Researcher: The surface this antibody Fv covers is a mostly helical patch of a hemerythrin-like domain-containing protein, where acidic side chains lie among hydrophobic ones.

The target sequence is MQFQTKMKALRILENEHMLIRSLLHEWYQIMVDVKSTEAMLSKYHKLKLLKEKVTEFLPILDKHQAKEERFFFPVLGSYIGTGQGPILTIEAEHDEMAQYFNHFIGVTNMMELSVEDINLLLNDLNEGYEICMVHMYKEESVLFTMAEKIFKIKDEELLLEALNTKII

The starting design is VH: EVQLVQSGAEVKKPGSSVKVSCKASGYFSTLYSIHWVRQAPGQGLEWIGEIDPADDKTNYNQKFKDRATLTVDKSTSTAYMELSSLRSEDTAVYYCARNRSRPPPIRTLGIWGQGTLVTVSS VL: DIQMTQSPSSVSASVGDRVTITCKASQGISSTLAWYQQKPGKSPKLLIYAAHRLESGVPSRFSDSGSGTDFTLTISSLQPEDFATYFCQQYRSNPLTFGGGTKVEIK

This is the structural model for those sequences.
């Protein structure tokens, strides 16, 4: 069952999640292909393509998460607090995901990676992928659900304007 | 999978130094830092510091900064921890440890050496 | 330095018991927390990282709850191999710091 909020402002974030999932799926398939490729020249070529896709993906994710941190979380936090609980956890996951993706991008710029190091990096990237997928599910199932129950008309109007910006 | 094998137990006098080795068996990656942690008898764990094998950059716990020296010999896949000006309270098991396969800022220790007992007594 | 305070220092329990161990950070660490198990004469073993993610091969009876400053490790049904000392560790900032440990003993 797919999550679909009644609030137009939250639907902007849900639609951005659908885009982000599509981008995750695209480079995840390339990652699997790198892992299964044995010919070394082909493996390095595919790793370069994977790096390019992750590099293009990261700013899109960052803009989406910046909107959440700048606009959505402060409004929700005015009702439920930010010192402990779900907002604090979700913001920590934003930082954690950035560490996984930036590490992958940074290391794949290095020369002469061994096959063993490539495999270690793909395990790191896979962990980042899984964290991101679960993260979006938690936002939808917990935070958006809470927001629908507690946000007032003023909150929805403010957020509809503030969140309606492109992330591509 | 890498295993970390440490040097044997040592008995030292106060004021002397000890150098503990930590040799990687299996693939030694320079992508992940080597950490050193100690445990005094019946006590908890205390972080000494870490070294990045790629560039030899170190981070020390301030408590040990003036006495501890961390090094790596990449040709032998061996990390070293040297502790100088030993006192009786330095008696502990010393561990080397590494993250398993996680970005370096996620500083959790999934791979541990077997530990080296260092006894400081007169 | 971020101080990590564990309680209790020891607990006596029987096989099948639910065991809870608490860990409190002296300042907010978000979810940058790990749990370790250590058996006598052995090196520590990583159980949980990022406050709630199980390390590969760790049984699902181990779990964590909490974020910020207050964290709880739970063993839902204690097994004979779970009698050990447990440590929490923060990795928010240098130096890395550990809790004082909680010894889980057979009753």
């Amino acid at each position: 069952m797919q999550f679909q909020t009644k609030m137009k402002a939250l639907r902007i974030l849900e639609n951005e999640h659908m885009l982000i999932r599509s981008l995750l799926h695209e480079w995840y398939q390339i990652m699997v292909d790198v892992k299964s490729t044995e010919a070394m020249l082909s493996k390095y070529h595919k790793l370069k393509l994977l790096k390019e896709k992750v590099t293009e993906f990261l700013p899109i994710l960052d803009k989406h998460q910046a909107k959440e941190e700048r606009f959505f979380f402060p409004v929700l936090g005015s009702y439920i607090g930010t010192g402990q609980g779900p907002i604090l956890t979700i913001e920590a996951e934003h930082d954690e995901m950035a560490q996984y993706f930036n590490h992958f991008i940074g290391v794949t710029n290095m020369m002469e990676l061994s096959v063993e190091d490539i495999n270690l990096l793909l395990n790191d990237l896979n962990e980042g992928y899984e964290i991101c997928m679960v993260h979006m599910y938690k936002e939808e199932s917990v935070l958006f659900t809470m927001a629908e129950k507690i946000f007032k008309i003023k909150d929805e109007e403010l957020l509809l304007e503030a969140l309606n910006t492109k992330i591509i | 999978e890498v295993q970390l094998v440490q040097s044997g137990a040592e008995v030292k006098k106060p004021g002397s130094s000890v150098k503990v080795s930590c040799k990687a068996s299996g693939y030694f990656s320079t992508l992940y830092s080597i950490h050193w942690v100690r445990q005094a008898p019946g006590q908890g764990l205390e972080w000494i510091g870490e070294i990045d094998p790629a560039d030899d950059k170190t981070n020390y716990n301030q408590k040990f900064k003036d006495r501890a020296t961390l090094t790596v010999d990449k040709s032998t896949s061996t990390a070293y921890m040297e502790l100088s000006s030993l006192r009786s309270e330095d008696t502990a098991v010393y561990y080397c440890a590494r993250n398993r396969s996680r970005p370096p800022p996620i500083r959790t220790l999934g791979i541990w050496g077997q530990g080296t007992l260092v006894t400081v007594s007169s | 330095d971020i101080q990590m305070t564990q309680s209790p220092s020891s607990v006596s329990a029987s096989v099948g018991d639910r065991v809870t161990i608490t860990c409190k950070a002296s300042q907010g660490i978000s979810s940058t927390l790990a749990w370790y198990q250590q058996k006598p004469g052995k090196s520590p073993k990583l159980l949980i990282y990022a406050a709630h993610r199980l390390e590969s091969g760790v049984p699902s009876r181990f779990s964590d709850s909490g974020s910020g400053t207050d964290f709880t490790l739970t063993i839902s049904s204690l097994q004979p191999e779970d009698f050990a000392t447990y440590f929490c560790q923060q990795y928010r900032s240098n130096p890395l710091t550990f809790g004082g440990g909680t010894k889980v003993e057979i009753k």

Modeller: All structures and outcomes here are predictions, untested by experiment. H: and L: mark the binder's heavy and light chains, target residues have no prefix, and numbering is sequential along each chain.

Researcher: Round one is H:Ser29Val/H:Ser101Leu/L:Ala50Arg. H:Ser29 hydrogen-bonds to Asp117, H:Ser101 grazes Leu120 and Asp124, and L:Ala50 just reaches Glu96. What happens?

Modeller: The combination is expected to reduce affinity, so the start remains the running best. No reliable pose emerges to show new contacts. Valine lacks the hydroxyl that bonds to Asp117, which may contribute.

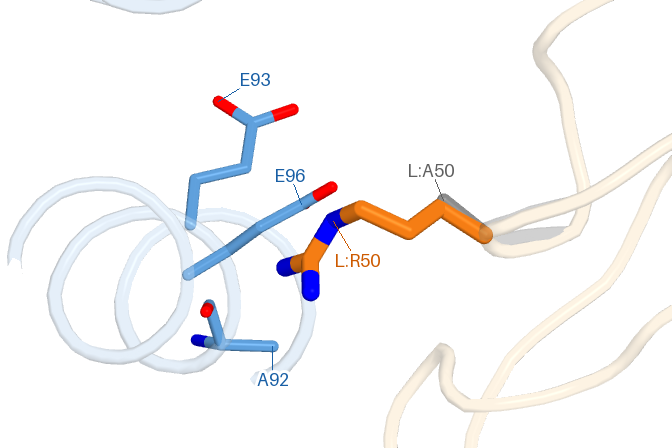
L:Ala50Arg is overlaid on the earlier pose near Ala92, Glu93 and Glu96, with the old side chain gray, the new orange and target residues blue. In every panel, a dashed line is a polar contact in that particular model; the description keeps to bonds found in a majority of the models.

Researcher: Round two is H:Arg102Ser/L:Arg53Tyr. H:Arg102 brushes Tyr100, Asp124 and Glu127, while L:Arg53, in CDR-L2, forms a salt bridge with Glu96 and rests against Ile131.

Modeller: Reduced affinity is expected, and the pair is dropped. The binder's placement is uncertain, but removing positive charges beside an acidic surface is a plausible cost.

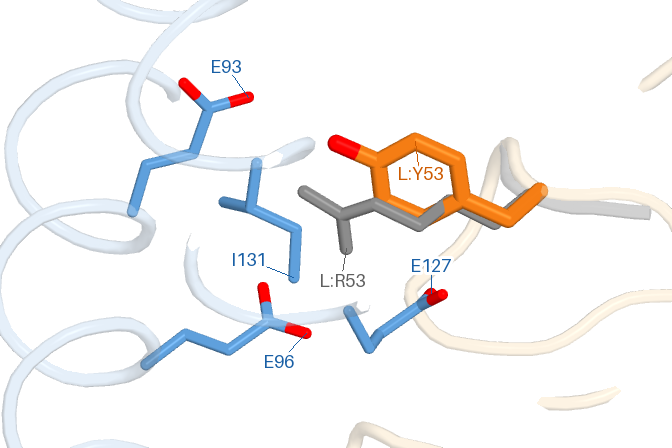
L:Arg53Tyr is overlaid on the earlier pose beside Glu93, Glu96, Glu127 and Ile131.

Researcher: What about round three, H:Tyr32Ala/H:Pro104Ala/L:Tyr49Arg? H:Tyr32 contacts Leu120, H:Pro104 meets His103, and the framework residue L:Tyr49 hydrogen-bonds to Glu127.

Modeller: This set is expected to reduce affinity and is discarded. Without a dependable pose, I can only suggest that the small alanines sacrifice packing. No individual substitution can be blamed.

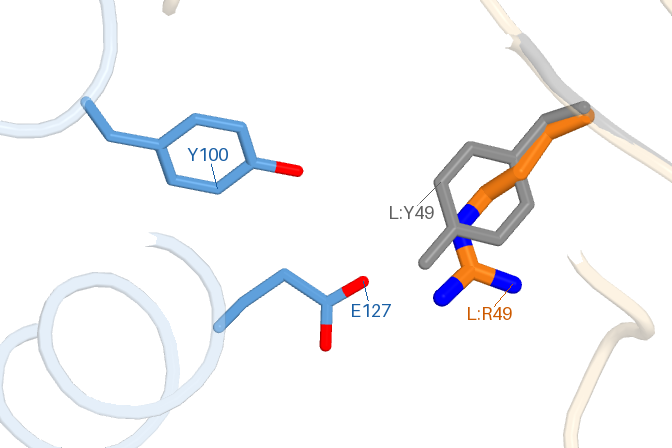
L:Tyr49Arg appears on the earlier pose with Tyr100 and Glu127.

Researcher: Round four changes CDR-H1 with H:Leu31Trp/H:Tyr32Arg. The leucine lies against Asp117 and Leu121, the tyrosine against Leu120.

Modeller: The expectation is reduced affinity, so the start stays. The new contacts are unresolved. Tryptophan may be too bulky, or arginine a poor partner for the hydrophobic Leu120.

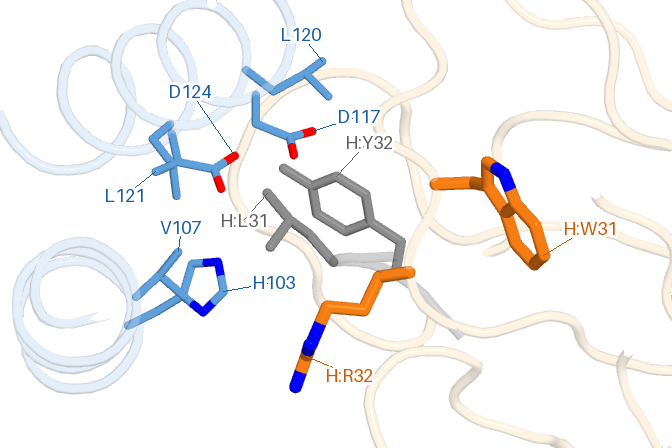
H:Leu31Trp/H:Tyr32Arg is laid onto the earlier pose near Asp117, Leu120 and Leu121.

Researcher: Round five is H:Pro105Lys/L:Ser30Lys/L:Ser31Ile. The CDR-H3 proline touches Gln99, and both CDR-L1 serines skim Ala92.

Modeller: Together they are expected to enhance affinity, and this becomes the running best. H:Lys105 still touches Gln99. L:Lys30 meets Leu88 and Ala92 and forms a salt bridge with Asp95, while L:Ile31 covers Thr89 and Ala92. L:Ser67 also gains a hydrogen bond to the Gly85 backbone. The longer CDR-L1 side chains probably reach surface the serines cannot.

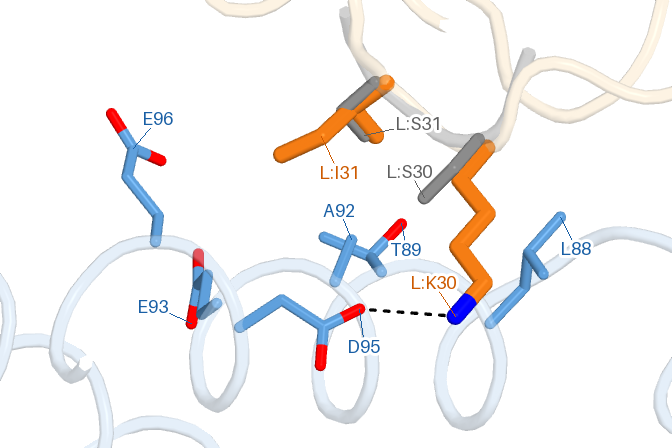
L:Ser30Lys/L:Ser31Ile is shown with Leu88, Thr89, Ala92 and Asp95.

Researcher: Round six applies H:Arg100Ile/H:Pro103Gly/L:Lys30Ser. H:Arg100 lightly touches Tyr100 and Glu127, H:Pro103 sits against Gln99, Tyr100 and His103, and L:Lys30 has the contacts just described.

Modeller: These are expected to reduce affinity sharply, and none is kept. No convincing pose results. Glycine may loosen CDR-H3 and remove packing, though the lost positive charges could also matter.

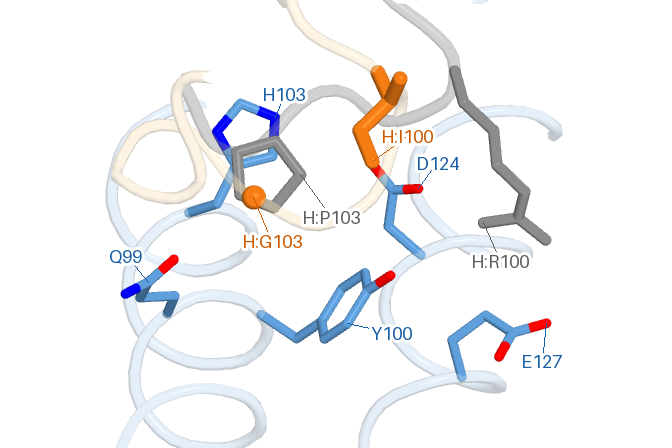
H:Pro103Gly/H:Arg100Ile is shown with Gln99, Tyr100, His103 and Glu127.

Researcher: And round seven, H:Leu31Trp/L:Lys30Tyr? H:Leu31 now contacts Val107, Asp117 and Leu121, and L:Lys30 still meets Leu88, Ala92 and Asp95.

Modeller: A large reduction in affinity is expected, leaving the running best unchanged. The binder cannot be placed reliably. Tyrosine cannot form the salt bridge, and crowding by tryptophan is again a suspect.

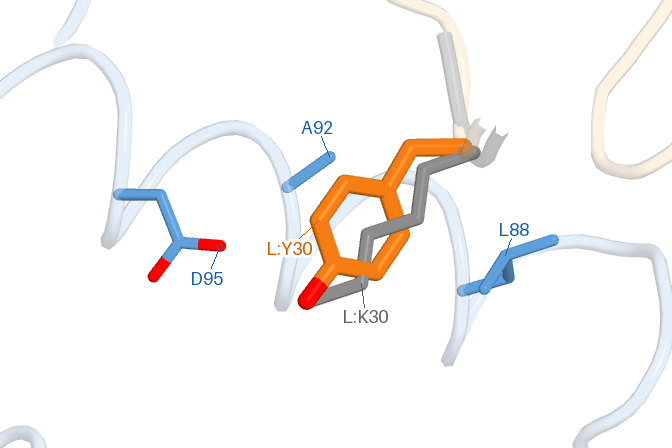
L:Lys30Tyr is superimposed on the earlier pose beside Leu88, Ala92 and Asp95.

Researcher: Round eight is H:Pro103Glu alone, replacing the ring that lies against Gln99, Tyr100 and His103.

Modeller: By itself it is expected to reduce affinity greatly, so proline stays. There is no trustworthy pose, but glutamate probably gives up both rigidity and a compact fit while bringing negative charge toward an acidic target.

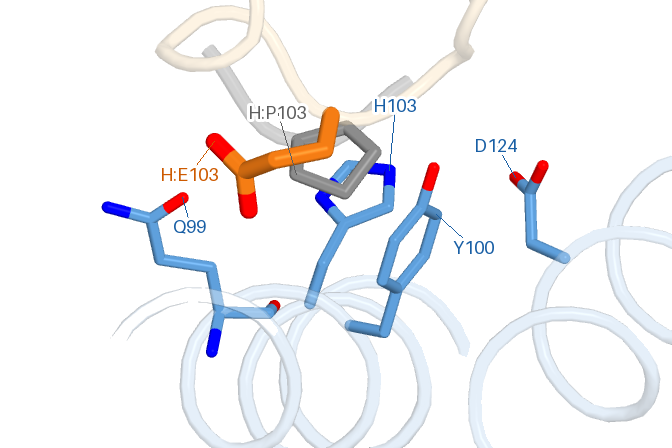
H:Pro103Glu is shown among Gln99, Tyr100, His103 and Asp124.

Researcher: Round nine is H:Arg102Pro. In the running best, this arginine contacts His103, hydrogen-bonds to the Leu120 backbone and forms a salt bridge with Asp124.

Modeller: Proline is expected to enhance affinity and is carried forward. It touches only Asp124, so its own contacts do not explain the gain. Elsewhere, H:Pro103 reaches Asp124, and salt bridges form from H:Arg100 to Glu127 and from L:Arg53 to Glu93. Perhaps the altered loop seats its neighbours better.

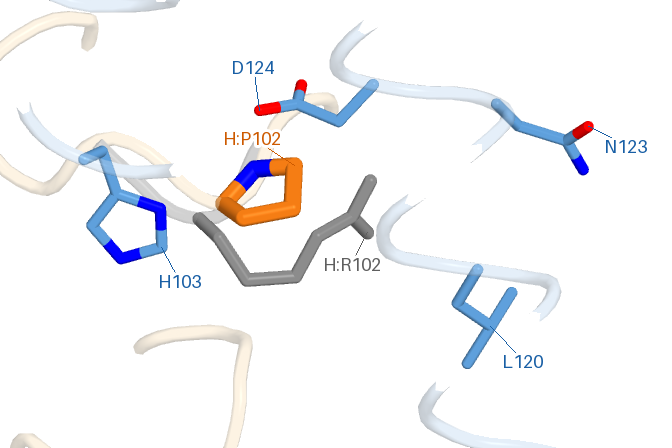
H:Arg102Pro is shown with His103, Leu120, Asn123 and Asp124.

Researcher: Round ten is H:Tyr27Phe/H:Ser101Asp/L:Arg53Lys. H:Tyr27 hydrogen-bonds to Ser114 and Asp117, and H:Ser101 to Tyr100. L:Arg53 pairs with Glu93 and Glu96 and touches Ile131.

Modeller: Expected affinity is much reduced, and the set is rejected. The pose is unresolved. Possible causes are phenylalanine's missing hydroxyl, aspartate's negative charge and lysine's shorter reach.

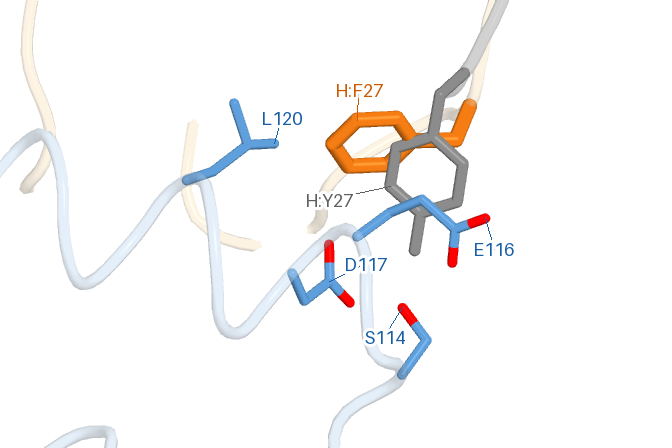
H:Tyr27Phe is overlaid on the earlier pose near Ser114, Glu116, Asp117 and Leu120.

Researcher: How does round eleven, H:Leu31Tyr/H:Pro104Lys, fare? The leucine rests on Val107, Asp117 and Leu121, and the proline now only grazes His103.

Modeller: It is expected to reduce affinity substantially, so the running best stands. H:Tyr31 retains Asp117 and Leu121 but loses Val107, and H:Lys104 finds no stable partner. An aromatic ring may fit poorly here, or losing proline may unsettle CDR-H3.

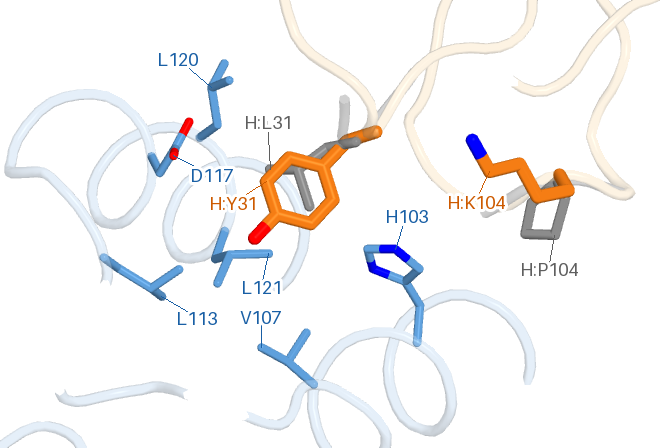
H:Leu31Tyr/H:Pro104Lys is shown with His103, Val107, Asp117 and Leu121.

Researcher: Round twelve is H:Ser101Gly/L:Tyr49Arg. The serine hydrogen-bonds to Tyr100, the tyrosine to Glu127.

Modeller: Enhanced affinity is expected, making this the running best. H:Gly101 has no lasting contact, while L:Arg49 forms a salt bridge with Glu127. L:Arg53 switches from Glu93 and Glu96 to Glu127 and Glu130, and L:Ser67 meets Leu88. Charge pairing may drive the gain, which would suggest that the other substitutions account for round three's loss, but L:Tyr49Arg never appears alone.

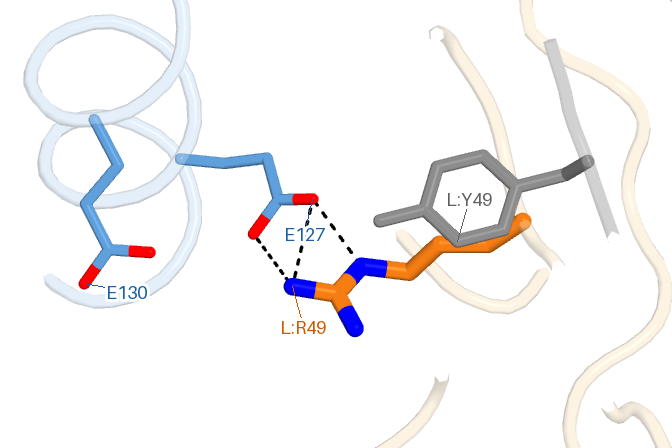
L:Tyr49Arg is shown beside Glu127 and Glu130.

Researcher: Round thirteen is H:Ile106Leu/L:Lys30Asn. The isoleucine lies against Gln99 and Tyr100, while the lysine touches Ala92 and pairs with Asp95.

Modeller: Affinity is expected to stay about level, and the pair is not adopted. H:Leu106 adds Glu96, and L:Asn30 touches Leu88 and Ala92 without the salt bridge. L:Arg53 returns to Glu93 and Glu96, and L:Tyr91 loses a hydrogen bond to Glu96. Gains and losses may cancel, and the Asp95 bridge appears dispensable here.

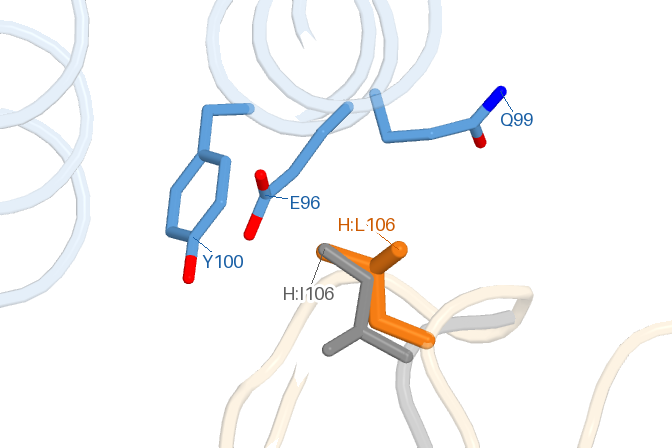
H:Ile106Leu is shown with Glu96, Gln99 and Tyr100.

Researcher: Round fourteen is H:Gly101Ser/H:Pro102Ile. The glycine has no regular partner, and the proline touches Asp124.

Modeller: This pair is expected to enhance affinity and is kept. H:Ser101 regains its hydrogen bond to Tyr100. H:Ile102 nestles against His103, Leu120, Leu121 and Asp124, with its backbone hydrogen-bonded to Asp124. H:Pro103 leaves Asp124, while L:Tyr91 settles against Glu96. Isoleucine plausibly suits the hydrophobic leucines, though serine may share the credit.

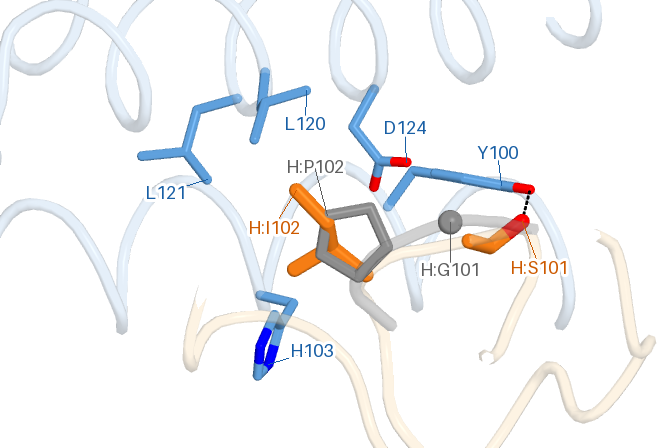
H:Gly101Ser/H:Pro102Ile is shown with Tyr100, His103, Leu120, Leu121 and Asp124.

Researcher: Which design is best overall?

Modeller: The one from round fourteen. Relative to the start it carries H:Arg102Ile/H:Pro105Lys/L:Ser30Lys/L:Ser31Ile/L:Tyr49Arg, which together are expected to enhance affinity greatly, with a confidently modelled interface.

Its sequence is VH: EVQLVQSGAEVKKPGSSVKVSCKASGYFSTLYSIHWVRQAPGQGLEWIGEIDPADDKTNYNQKFKDRATLTVDKSTSTAYMELSSLRSEDTAVYYCARNRSIPPKIRTLGIWGQGTLVTVSS VL: DIQMTQSPSSVSASVGDRVTITCKASQGIKITLAWYQQKPGKSPKLLIRAAHRLESGVPSRFSDSGSGTDFTLTISSLQPEDFATYFCQQYRSNPLTFGGGTKVEIK

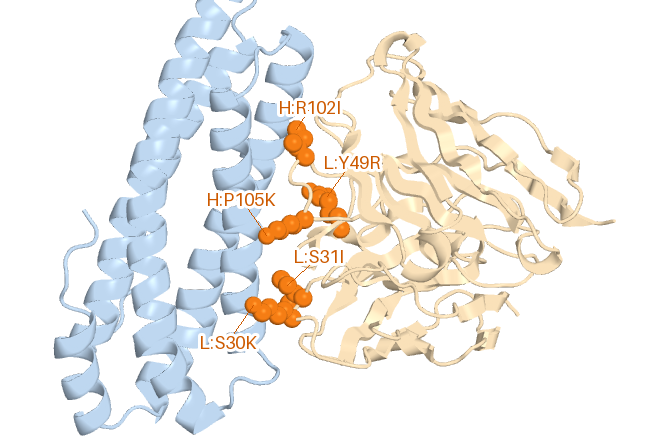
The whole final complex shows the target in pale blue, the binder in pale orange and side chains differing from the start as orange spheres.

Researcher: What does this target want from a binder?

Modeller: At the centre, the predictions favor compact, nonpolar CDR-H3 side chains: H:Ile102 against Leu120 and Leu121, H:Pro103 and H:Pro104 against His103, and isoleucine or leucine at H:106 against Gln99 and Tyr100. Hydroxyls on H:Tyr27 and H:Ser29 engage Asp117, and that of H:Ser101 engages Tyr100, while H:Leu31 and H:Tyr32 help cover the target's leucines.

On the light chain, they favor L:Arg49 and L:Arg53 facing the acidic patch around Glu127, with L:Ile31 and a side chain longer than serine, lysine or asparagine, at L:30 near Ala92.

The clearest thing to avoid is glutamate at H:103. Large aromatics at H:31, aspartate at H:101, and replacements of H:Tyr32, H:Pro104 or L:Arg53 also look unfavorable, though that evidence comes only from combined substitutions.